# Heavy- and light-chain edits in an antibody Fv against ferrous iron transport protein A

The Fv covers a surface of *Peptoniphilus* ferrous iron transport protein A where the two ends of the target sequence lie together. The N-terminal residues, a short helix and the following loop offer largely nonpolar side chains. Neighbouring strands add hydrophobic and charged groups, and the C-terminal end is acidic.

Target sequence: MLSLIMAPLNINFKVFKVKSLRNSDVTESHLANLGFVKGAIIKVISENDGNLIVSIKDARVAIGKDIAKKILVEEM

Starting Fv: VH: EVQLVQSGAEVKKPGSSVKVSCKASGYTSTLALIHWVRQAPGQGLEWIGEIFVGNSRANYNQKFKDRATLTVDKSTSTAYMELSSLRSEDTAVYYCARRDLGSEEGGAFDIWGQGTLVTVSS VL: DIQMTQSPSSVSASVGDRVTITCKASQGIYKYLAWYQQKPGKSPKLLIYAAGNLQSGVPSRFSDSGSGTDFTLTISSLQPEDFATYFCQQYFDAPYTFGGGTKVEIK

Structure prediction before any mutation:
Amino acid sequence: MLSLIMAPLNINFKVFKVKSLRNSDVTESHLANLGFVKGAIIKVISENDGNLIVSIKDARVAIGKDIAKKILVEEM
Amino acid sequence: EVQLVQSGAEVKKPGSSVKVSCKASGYTSTLALIHWVRQAPGQGLEWIGEIFVGNSRANYNQKFKDRATLTVDKSTSTAYMELSSLRSEDTAVYYCARRDLGSEEGGAFDIWGQGTLVTVSS
Amino acid sequence: DIQMTQSPSSVSASVGDRVTITCKASQGIYKYLAWYQQKPGKSPKLLIYAAGNLQSGVPSRFSDSGSGTDFTLTISSLQPEDFATYFCQQYFDAPYTFGGGTKVEIK
């Protein structure tokens, strides 16, 4: 299992789990609405000091390093 | 075939730093993670952190976050682990180990360096 | 952090014996469990990864079972080269943690 923060650029991974976040009810629901759910295909497009732009559901989403550390992905 | 060759044993004083090297030979994968694990004499294994060779992104065990620094020199295929503010309890054998993200089965630590003994004594 | 509780801490056995080592995770780790063998003065050697997958070159007398939280390594017929210390490891979620080890000794 791999944290999304460790994912190589431009390689497809599958979202396995979003770990609990502080104030998790609202943030987890928002991430789920953006497509961060188990089984979703995710790809890191770019990174800057741990802040990621990812492709998910054919949309580009910016996420911070603290959130990226909480998203577990598996190799395809 | 990939091998990981580590730098030699070191004797350090409390409060100093150590930098252990881990050179990969026969290796060209861009999907490799290098993990660092230590083992105190007669004790178990403790994970320090991981570094992705491709972009030098590192992730640390919180226990070591303020003292450990992981780096990679791509030109020499060498990973480094630096541990600062050494104490006697940091006396251990330090290992580097590979995990290849190119494996379809979600492989574990399949290749280990020979280990580097770091002794911290007054 | 996920704690790995390994038992027994040691076992005394004879060549040909069946040896069983258990490992319990403090929370579900799915298939992300590995087993390592370590001989004195040597680095760990991967035996089994992703719960049930035998590493290339490892004898078939090594097997594991379990999923979720409870895992077992079995050596079906102990050989002289199998006297070593064995560790389980979870690699589901960082920090990746190891069991305390099981030393398999000659009876």
């Amino acid at each position: 299992m791999l944290s999304l923060i460790m994912a190589p650029l431009n390689i497809n991974f599958k979202v396995f789990k979003v770990k609990s976040l502080r104030n998790s009810d609202v943030t987890e629901s928002h991430l789920a609405n953006l497509g961060f759910v188990k089984g979703a295909i995710i790809k890191v497009i770019s990174e800057n000091d741990g802040n990621l732009i990812v492709s998910i559901k054919d949309a580009r989403v910016a996420i911070g390093k603290d959130i990226a550390k909480k998203i577990l992905v598996e190799e395809m | 075939e990939v091998q990981l060759v580590q730098s030699g044993a070191e004797v350090k004083k409390p409060g100093s730093s150590v930098k252990v090297s881990c050179k990969a030979s026969g290796y060209t994968s861009t999907l490799a993670l290098i993990h660092w694990v230590r083992q105190a004499p007669g004790q178990g294994l403790e994970w320090i952190g991981e570094i992705f060779v491709g972009n030098s992104r590192a992730n640390y065990n919180q226990k070591f976050k303020d003292r450990a620094t992981l780096t990679v020199d791509k030109s020499t295929s060498t990973a480094y682990m630096e541990l600062s503010s050494l104490r006697s309890e940091d006396t251990a054998v330090y290992y580097c180990a590979r995990r290849d993200l190119g494996s379809e089965e979600g492989g574990a630590f399949d290749i280990w360096g020979q280990g580097t003994l770091v002794t911290v004594s007054s | 952090d996920i704690q790995m509780t390994q038992s027994p801490s040691s076992v005394s056995a004879s060549v040909g014996d069946r040896v069983t080592i258990t490992c319990k995770a403090s929370q579900g780790i799915y298939k992300y469990l590995a087993w390592y063998q370590q001989k004195p003065g040597k680095s760990p050697k991967l035996l089994i990864y992703a719960a049930g997958n035998l590493q290339s070159g490892v004898p078939s007398r090594f097997s594991d079972s379990g999923s979720g939280t409870d895992f077992t390594l079995t050596i079906s017929s102990l050989q002289p080269e199998d006297f070593a210390t064995y560790f389980c490891q979870q690699y589901f979620d960082a920090p990746y943690t190891f069991g305390g080890g099981t030393k398999v000794e000659i009876k």

All structures and outcomes are computed rather than measured, so each effect on binding is a judgement of a predicted interface. Residues are numbered sequentially along each chain, not by an antibody convention. Each step edits the parent sequence, meaning the best design up to that point.

## Step 1: light Y32I

Light Y32I underperforms the parent sequence in silico and is dropped. The CDR-L1 tyrosine rests against target M1 and hydrogen-bonds to target E74. Isoleucine has neither its ring nor its hydroxyl, but the variant cannot be placed reliably, so which loss matters is unclear.

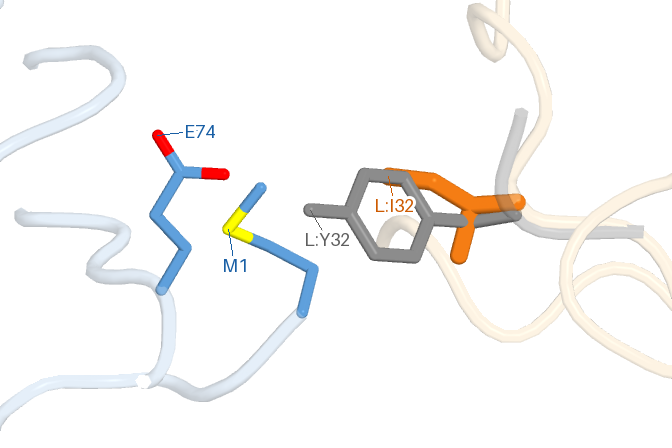
Light Y32I is overlaid on the parent pose, with the old side chain in gray, the new one in orange and target M1 and E74 in blue. Each close-up shows one of several predicted models, with close polar atoms joined by dashes; the text follows the consensus of the predictions, so the two can differ.

## Step 2: heavy R99A / light Y30I

With heavy R99A / light Y30I, the Fv underperforms in silico, and the parent sequence stands. Heavy R99 in CDR-H3 forms a salt bridge with target E75 and a hydrogen bond to the target M1 backbone, while light Y30 in CDR-L1 lies against target F16. No dependable pose emerges for the variant. Losing either the charge or the aromatic ring could be responsible.

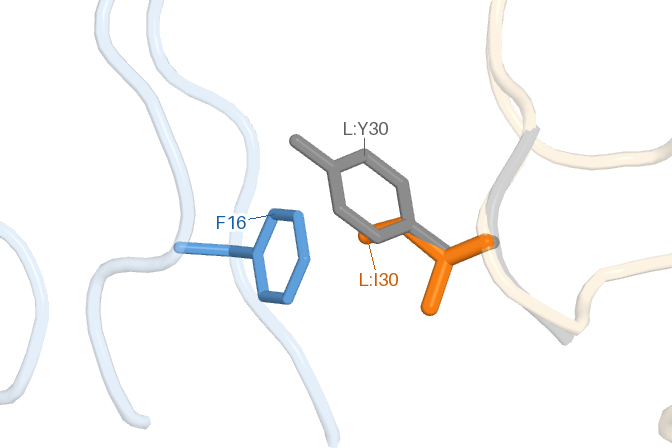
Light Y30I is overlaid on the parent pose beside target F16.

## Step 3: heavy R57K / light Y91T

The parent sequence outperforms heavy R57K / light Y91T in silico and is retained. Heavy R57 in CDR-H2 contacts target I5 and pairs with target E47, and light Y91 in CDR-L3 shares a backbone-to-backbone hydrogen bond with target M1. Lysine keeps the charge but lacks arginine's broad guanidinium group, while branched threonine might shift the light-chain loop. With the variant's placement uncertain, both ideas remain inferences.

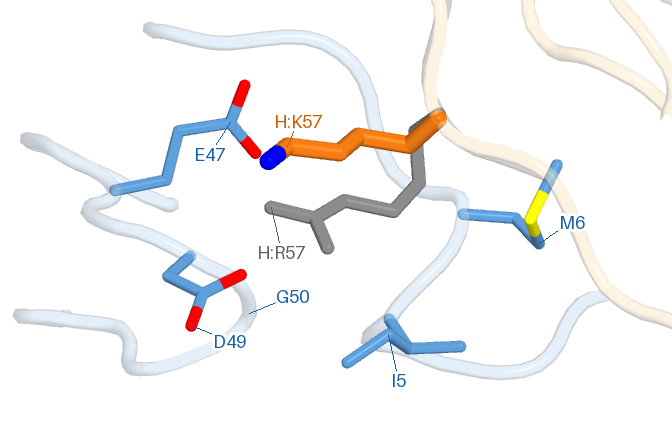
Heavy R57K is superimposed on the parent pose near target I5, M6 and E47.

## Step 4: light F92L

Light F92L underperforms in silico and is set aside. This CDR-L3 phenylalanine covers a hydrophobic cluster of target M1, F16 and L72. The variant has no trustworthy pose, but leucine is also nonpolar, which suggests that the cluster favors the size or flat face of the ring.

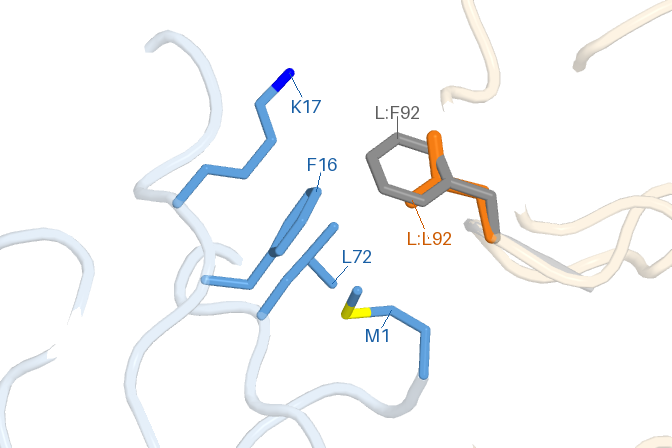
Light F92L is shown with target M1, F16 and L72.

## Step 5: heavy L33P / light Y30W

In silico, heavy L33P / light Y30W underperforms, and neither edit is kept. Heavy L33 in CDR-H1 only grazes target L2 and M6, and light Y30 meets target F16. Proline may distort the heavy-chain backbone, or tryptophan may be too bulky for its site. The modelled complex is too uncertain to tell.

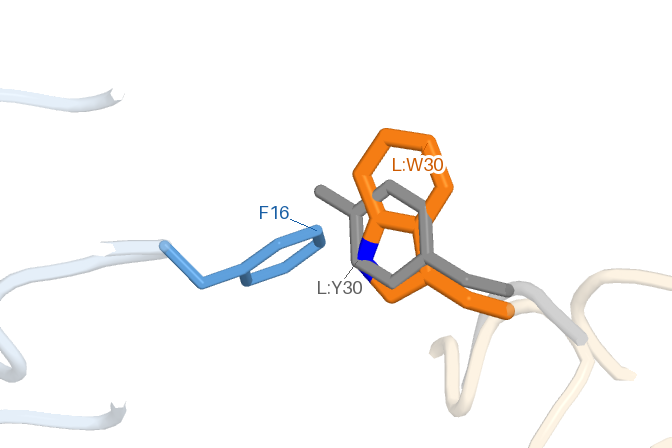
Light Y30W appears next to target F16.

## Step 6: heavy T30N/R99K

Heavy T30N/R99K outperforms in silico and becomes the parent sequence. Heavy position 30 has no consistent target contact before or after the edit. At heavy position 99, lysine preserves the salt bridge to target E75 but gives up the hydrogen bond to the target M1 backbone, suggesting that the charge matters more than that bond. The contacts do not explain the gain, and neither edit can be credited alone.

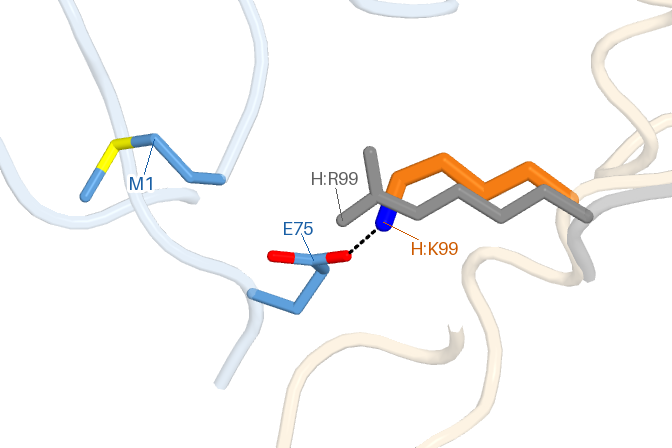
Heavy R99K is shown with target M1 and E75.

## Step 7: heavy L33I/E50R

Heavy L33I/E50R underperforms by a wide margin in silico and is discarded. In the parent sequence, heavy L33 and the CDR-H2 residue E50 both sit against target M6 on the short helix. The variant lacks a reliable pose. Altered branching, or a longer side chain of opposite charge, could disrupt the fit around this methionine.

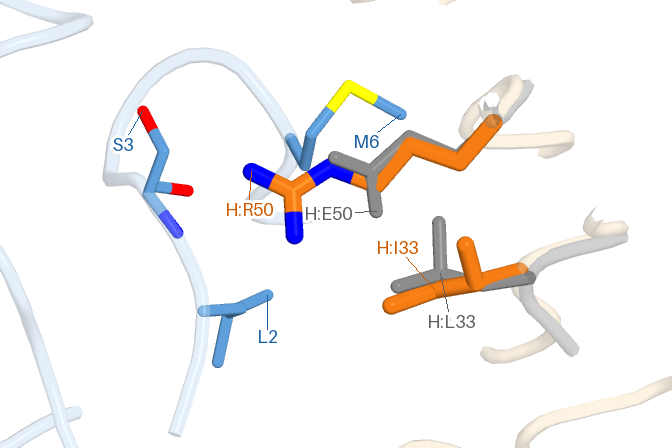
Heavy L33I/E50R is overlaid on the parent pose near target L2, S3 and M6.

## Step 8: heavy G106R

The single edit heavy G106R greatly underperforms in silico, leaving the parent sequence in place. This CDR-H3 glycine makes only glancing contact with target E75. Arginine might seem suited to an acidic neighbour, yet no convincing pose results. The loop may need glycine's small size or backbone freedom here.

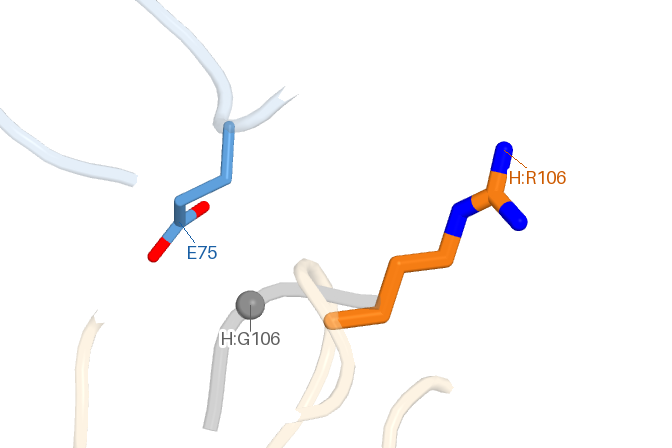
Heavy G106R is drawn with target E75.

## Step 9: heavy E50V/S103Y

An Fv carrying heavy E50V/S103Y underperforms in silico and is not taken forward. Heavy E50 lies against target M6, whereas heavy S103 in CDR-H3 just brushes target E75. Valine may be too short to preserve the methionine contact, or tyrosine may crowd the loop. The variant's own contacts cannot be assigned with confidence.

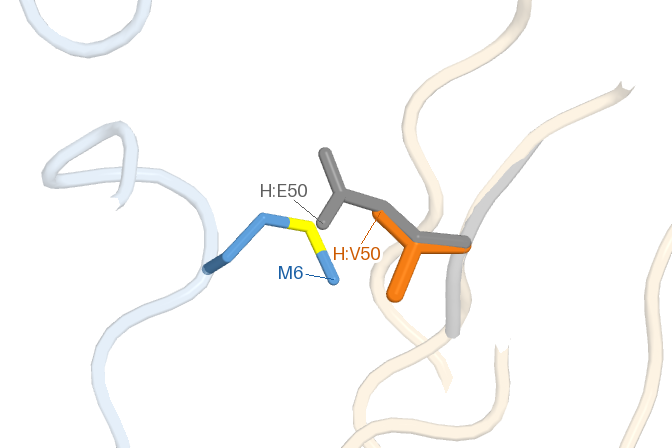
Heavy E50V is superimposed on the parent pose beside target M6.

## Step 10: heavy F52V/D100E

Heavy F52V/D100E strongly outperforms the parent sequence in silico, and both edits are carried forward. In CDR-H2, heavy F52 contacts target P8, while the valine replacing it meets both P8 and M6. The compact side chain plausibly lets the target helix and loop settle closer. Heavy D100 has no stable target contact, and the longer glutamate only skims target E75. This step alone does not separate the two edits.

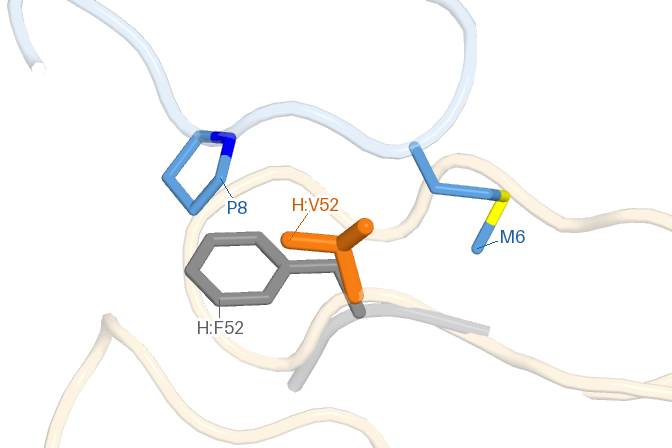
Heavy F52V is shown with target M6 and P8.

## Step 11: heavy R57H / light Y91F

Heavy R57H / light Y91F underperforms sharply in silico and is dropped. In the current parent sequence, heavy R57 hydrogen-bonds to the backbone of target I5 and A7, lies against target E47 and L52, and forms a salt bridge with that glutamate. Light Y91 is only marginally in contact with target M1. A shorter, mostly neutral histidine seems the likelier liability, although the edits are coupled and the variant's pose is unresolved.

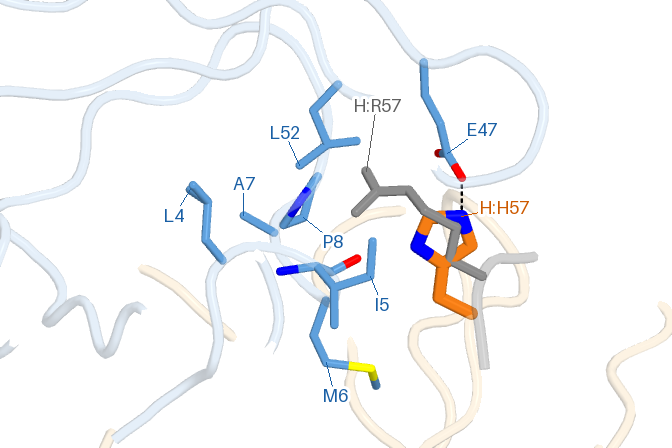
Heavy R57H appears among target residues including I5, A7, E47 and L52.

## Step 12: heavy E50N/R57Y

The parent sequence far outperforms heavy E50N/R57Y in silico and stays. Asparagine shortens and neutralizes the side chain facing target M6. Tyrosine cannot reproduce arginine's salt bridge to target E47 and is unlikely to match its hydrogen bonds to the target backbone. Either change could account for the result, and no reliable pose is available to distinguish them.

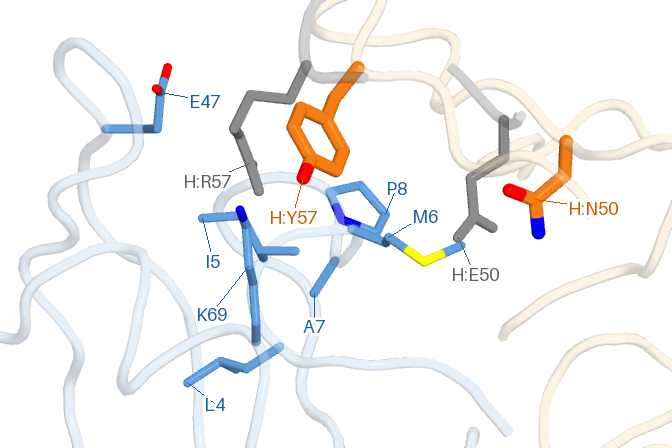
Heavy E50N/R57Y is drawn with target residues including I5, M6, A7 and E47.

## Step 13: heavy S103R

With heavy S103R, the Fv outperforms in silico, and the edit joins the parent sequence. Arginine, like serine, makes only slight contact with target E75, but the backbone of heavy G107 gains a hydrogen bond to that glutamate. The benefit may therefore be indirect, through an adjusted CDR-H3 conformation or general attraction to the target's acidic end.

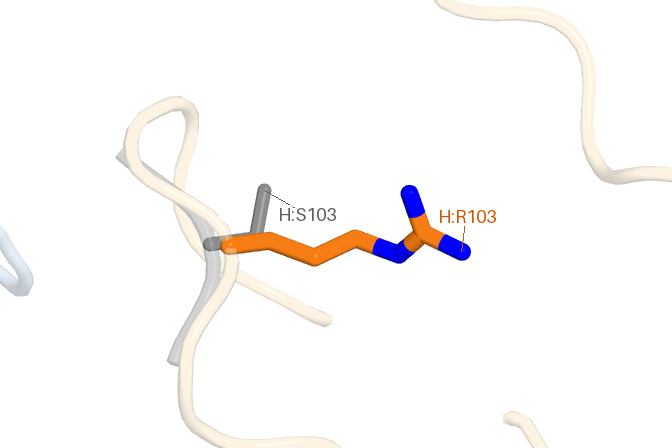
Heavy S103R is shown with no target residue near enough to be drawn.

## Step 14: light Y32I/Y91N

Light Y32I/Y91N underperforms heavily in silico and is not kept. Light Y32 contacts target M1, and isoleucine reaches target F16 as well. Light N91 replaces a faint contact with target M1 by a backbone-to-backbone hydrogen bond. Elsewhere, heavy K99 gains a hydrogen bond to the target M1 backbone, heavy E104 a salt bridge to target K14, and the heavy E105 backbone a hydrogen bond to target E74.

However, heavy L33 loses its packing against target M6, and target E75 loses both the heavy K99 salt bridge and the heavy G107 hydrogen bond. These interactions appear to be worth more than those gained.

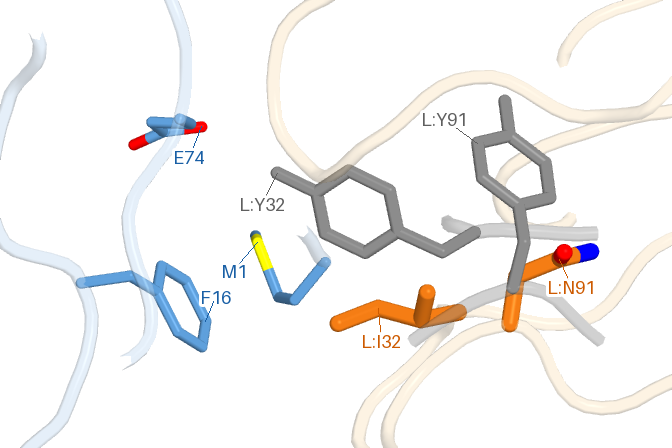
Light Y32I/Y91N is shown with target M1, F16 and E74.

## Step 15: heavy V52F

In silico, heavy V52F underperforms by a large margin, so valine remains. The restored phenylalanine contacts target P8 but not M6. Heavy L31 gains contact with target P8, but heavy L33 and R57 lose their packing against target M6 and E47, respectively, and the hydrogen bond from heavy G107 to target E75 disappears. This edit isolates heavy position 52 and supports a role for valine in step 10. The larger ring probably shifts the fit across the heavy-chain interface.

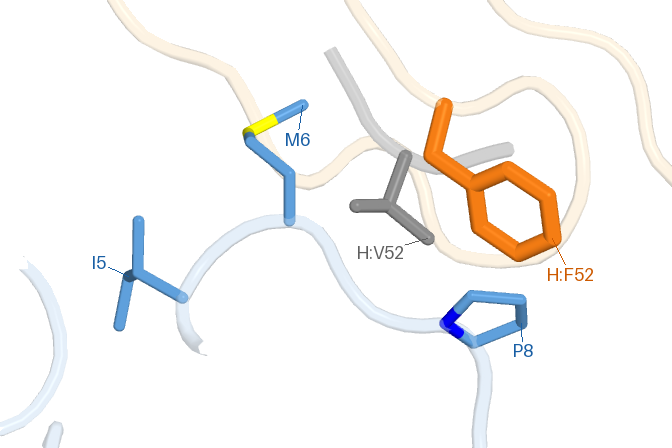
Heavy V52F appears with target I5, M6 and P8.

## The final design: heavy T30N/F52V/R99K/D100E/S103R

The best design overall is the step 13 variant, which carries heavy T30N/F52V/R99K/D100E/S103R and an unchanged light chain. It far outperforms the starting Fv in silico, and its interface is predicted with confidence.

Final Fv: VH: EVQLVQSGAEVKKPGSSVKVSCKASGYTSNLALIHWVRQAPGQGLEWIGEIVVGNSRANYNQKFKDRATLTVDKSTSTAYMELSSLRSEDTAVYYCARKELGREEGGAFDIWGQGTLVTVSS VL: DIQMTQSPSSVSASVGDRVTITCKASQGIYKYLAWYQQKPGKSPKLLIYAAGNLQSGVPSRFSDSGSGTDFTLTISSLQPEDFATYFCQQYFDAPYTFGGGTKVEIK

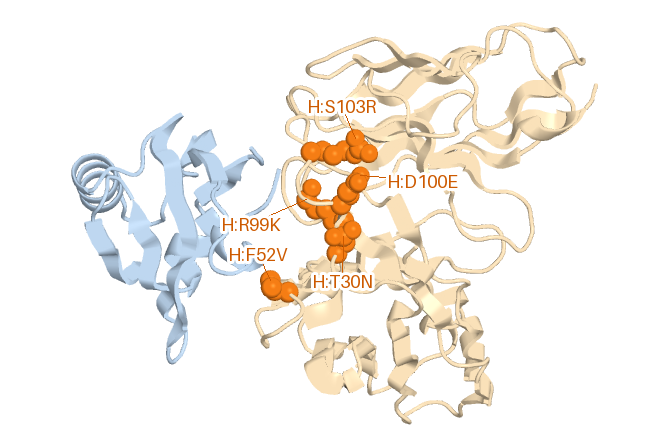
The final complex is shown with the target in pale blue, the Fv in pale orange and the side chains that differ from the start as orange spheres.

## What the predictions favor

Around target M6 and P8, the predictions favor compact valine over phenylalanine at heavy position 52, with heavy L33, E50 and N59 lining the methionine. Beside them, arginine at heavy position 57 links target E47 to the backbone of target I5 and A7. Every variant replacing heavy E50 or R57 underperforms, although each carries a second edit.

At target E75, the favored arrangement combines a positive charge from heavy K99, nonpolar contact from heavy L101 and backbone hydrogen bonds from heavy G102 and G107. The effect of added charge depends on its position: arginine is predicted to help at heavy 103 and to do considerable harm at heavy 106.

On the light chain, the predictions favor aromatic Y30, Y32 and F92 over the patch formed by target M1, F16 and L72, with single-edit evidence for the latter two light-chain positions. Acidic light D93, which no step alters, pairs with target K19. The changes to avoid are aliphatic replacements for these rings, bulk at heavy 52 or 106, and new contacts that come at the expense of those with target M6 and E75.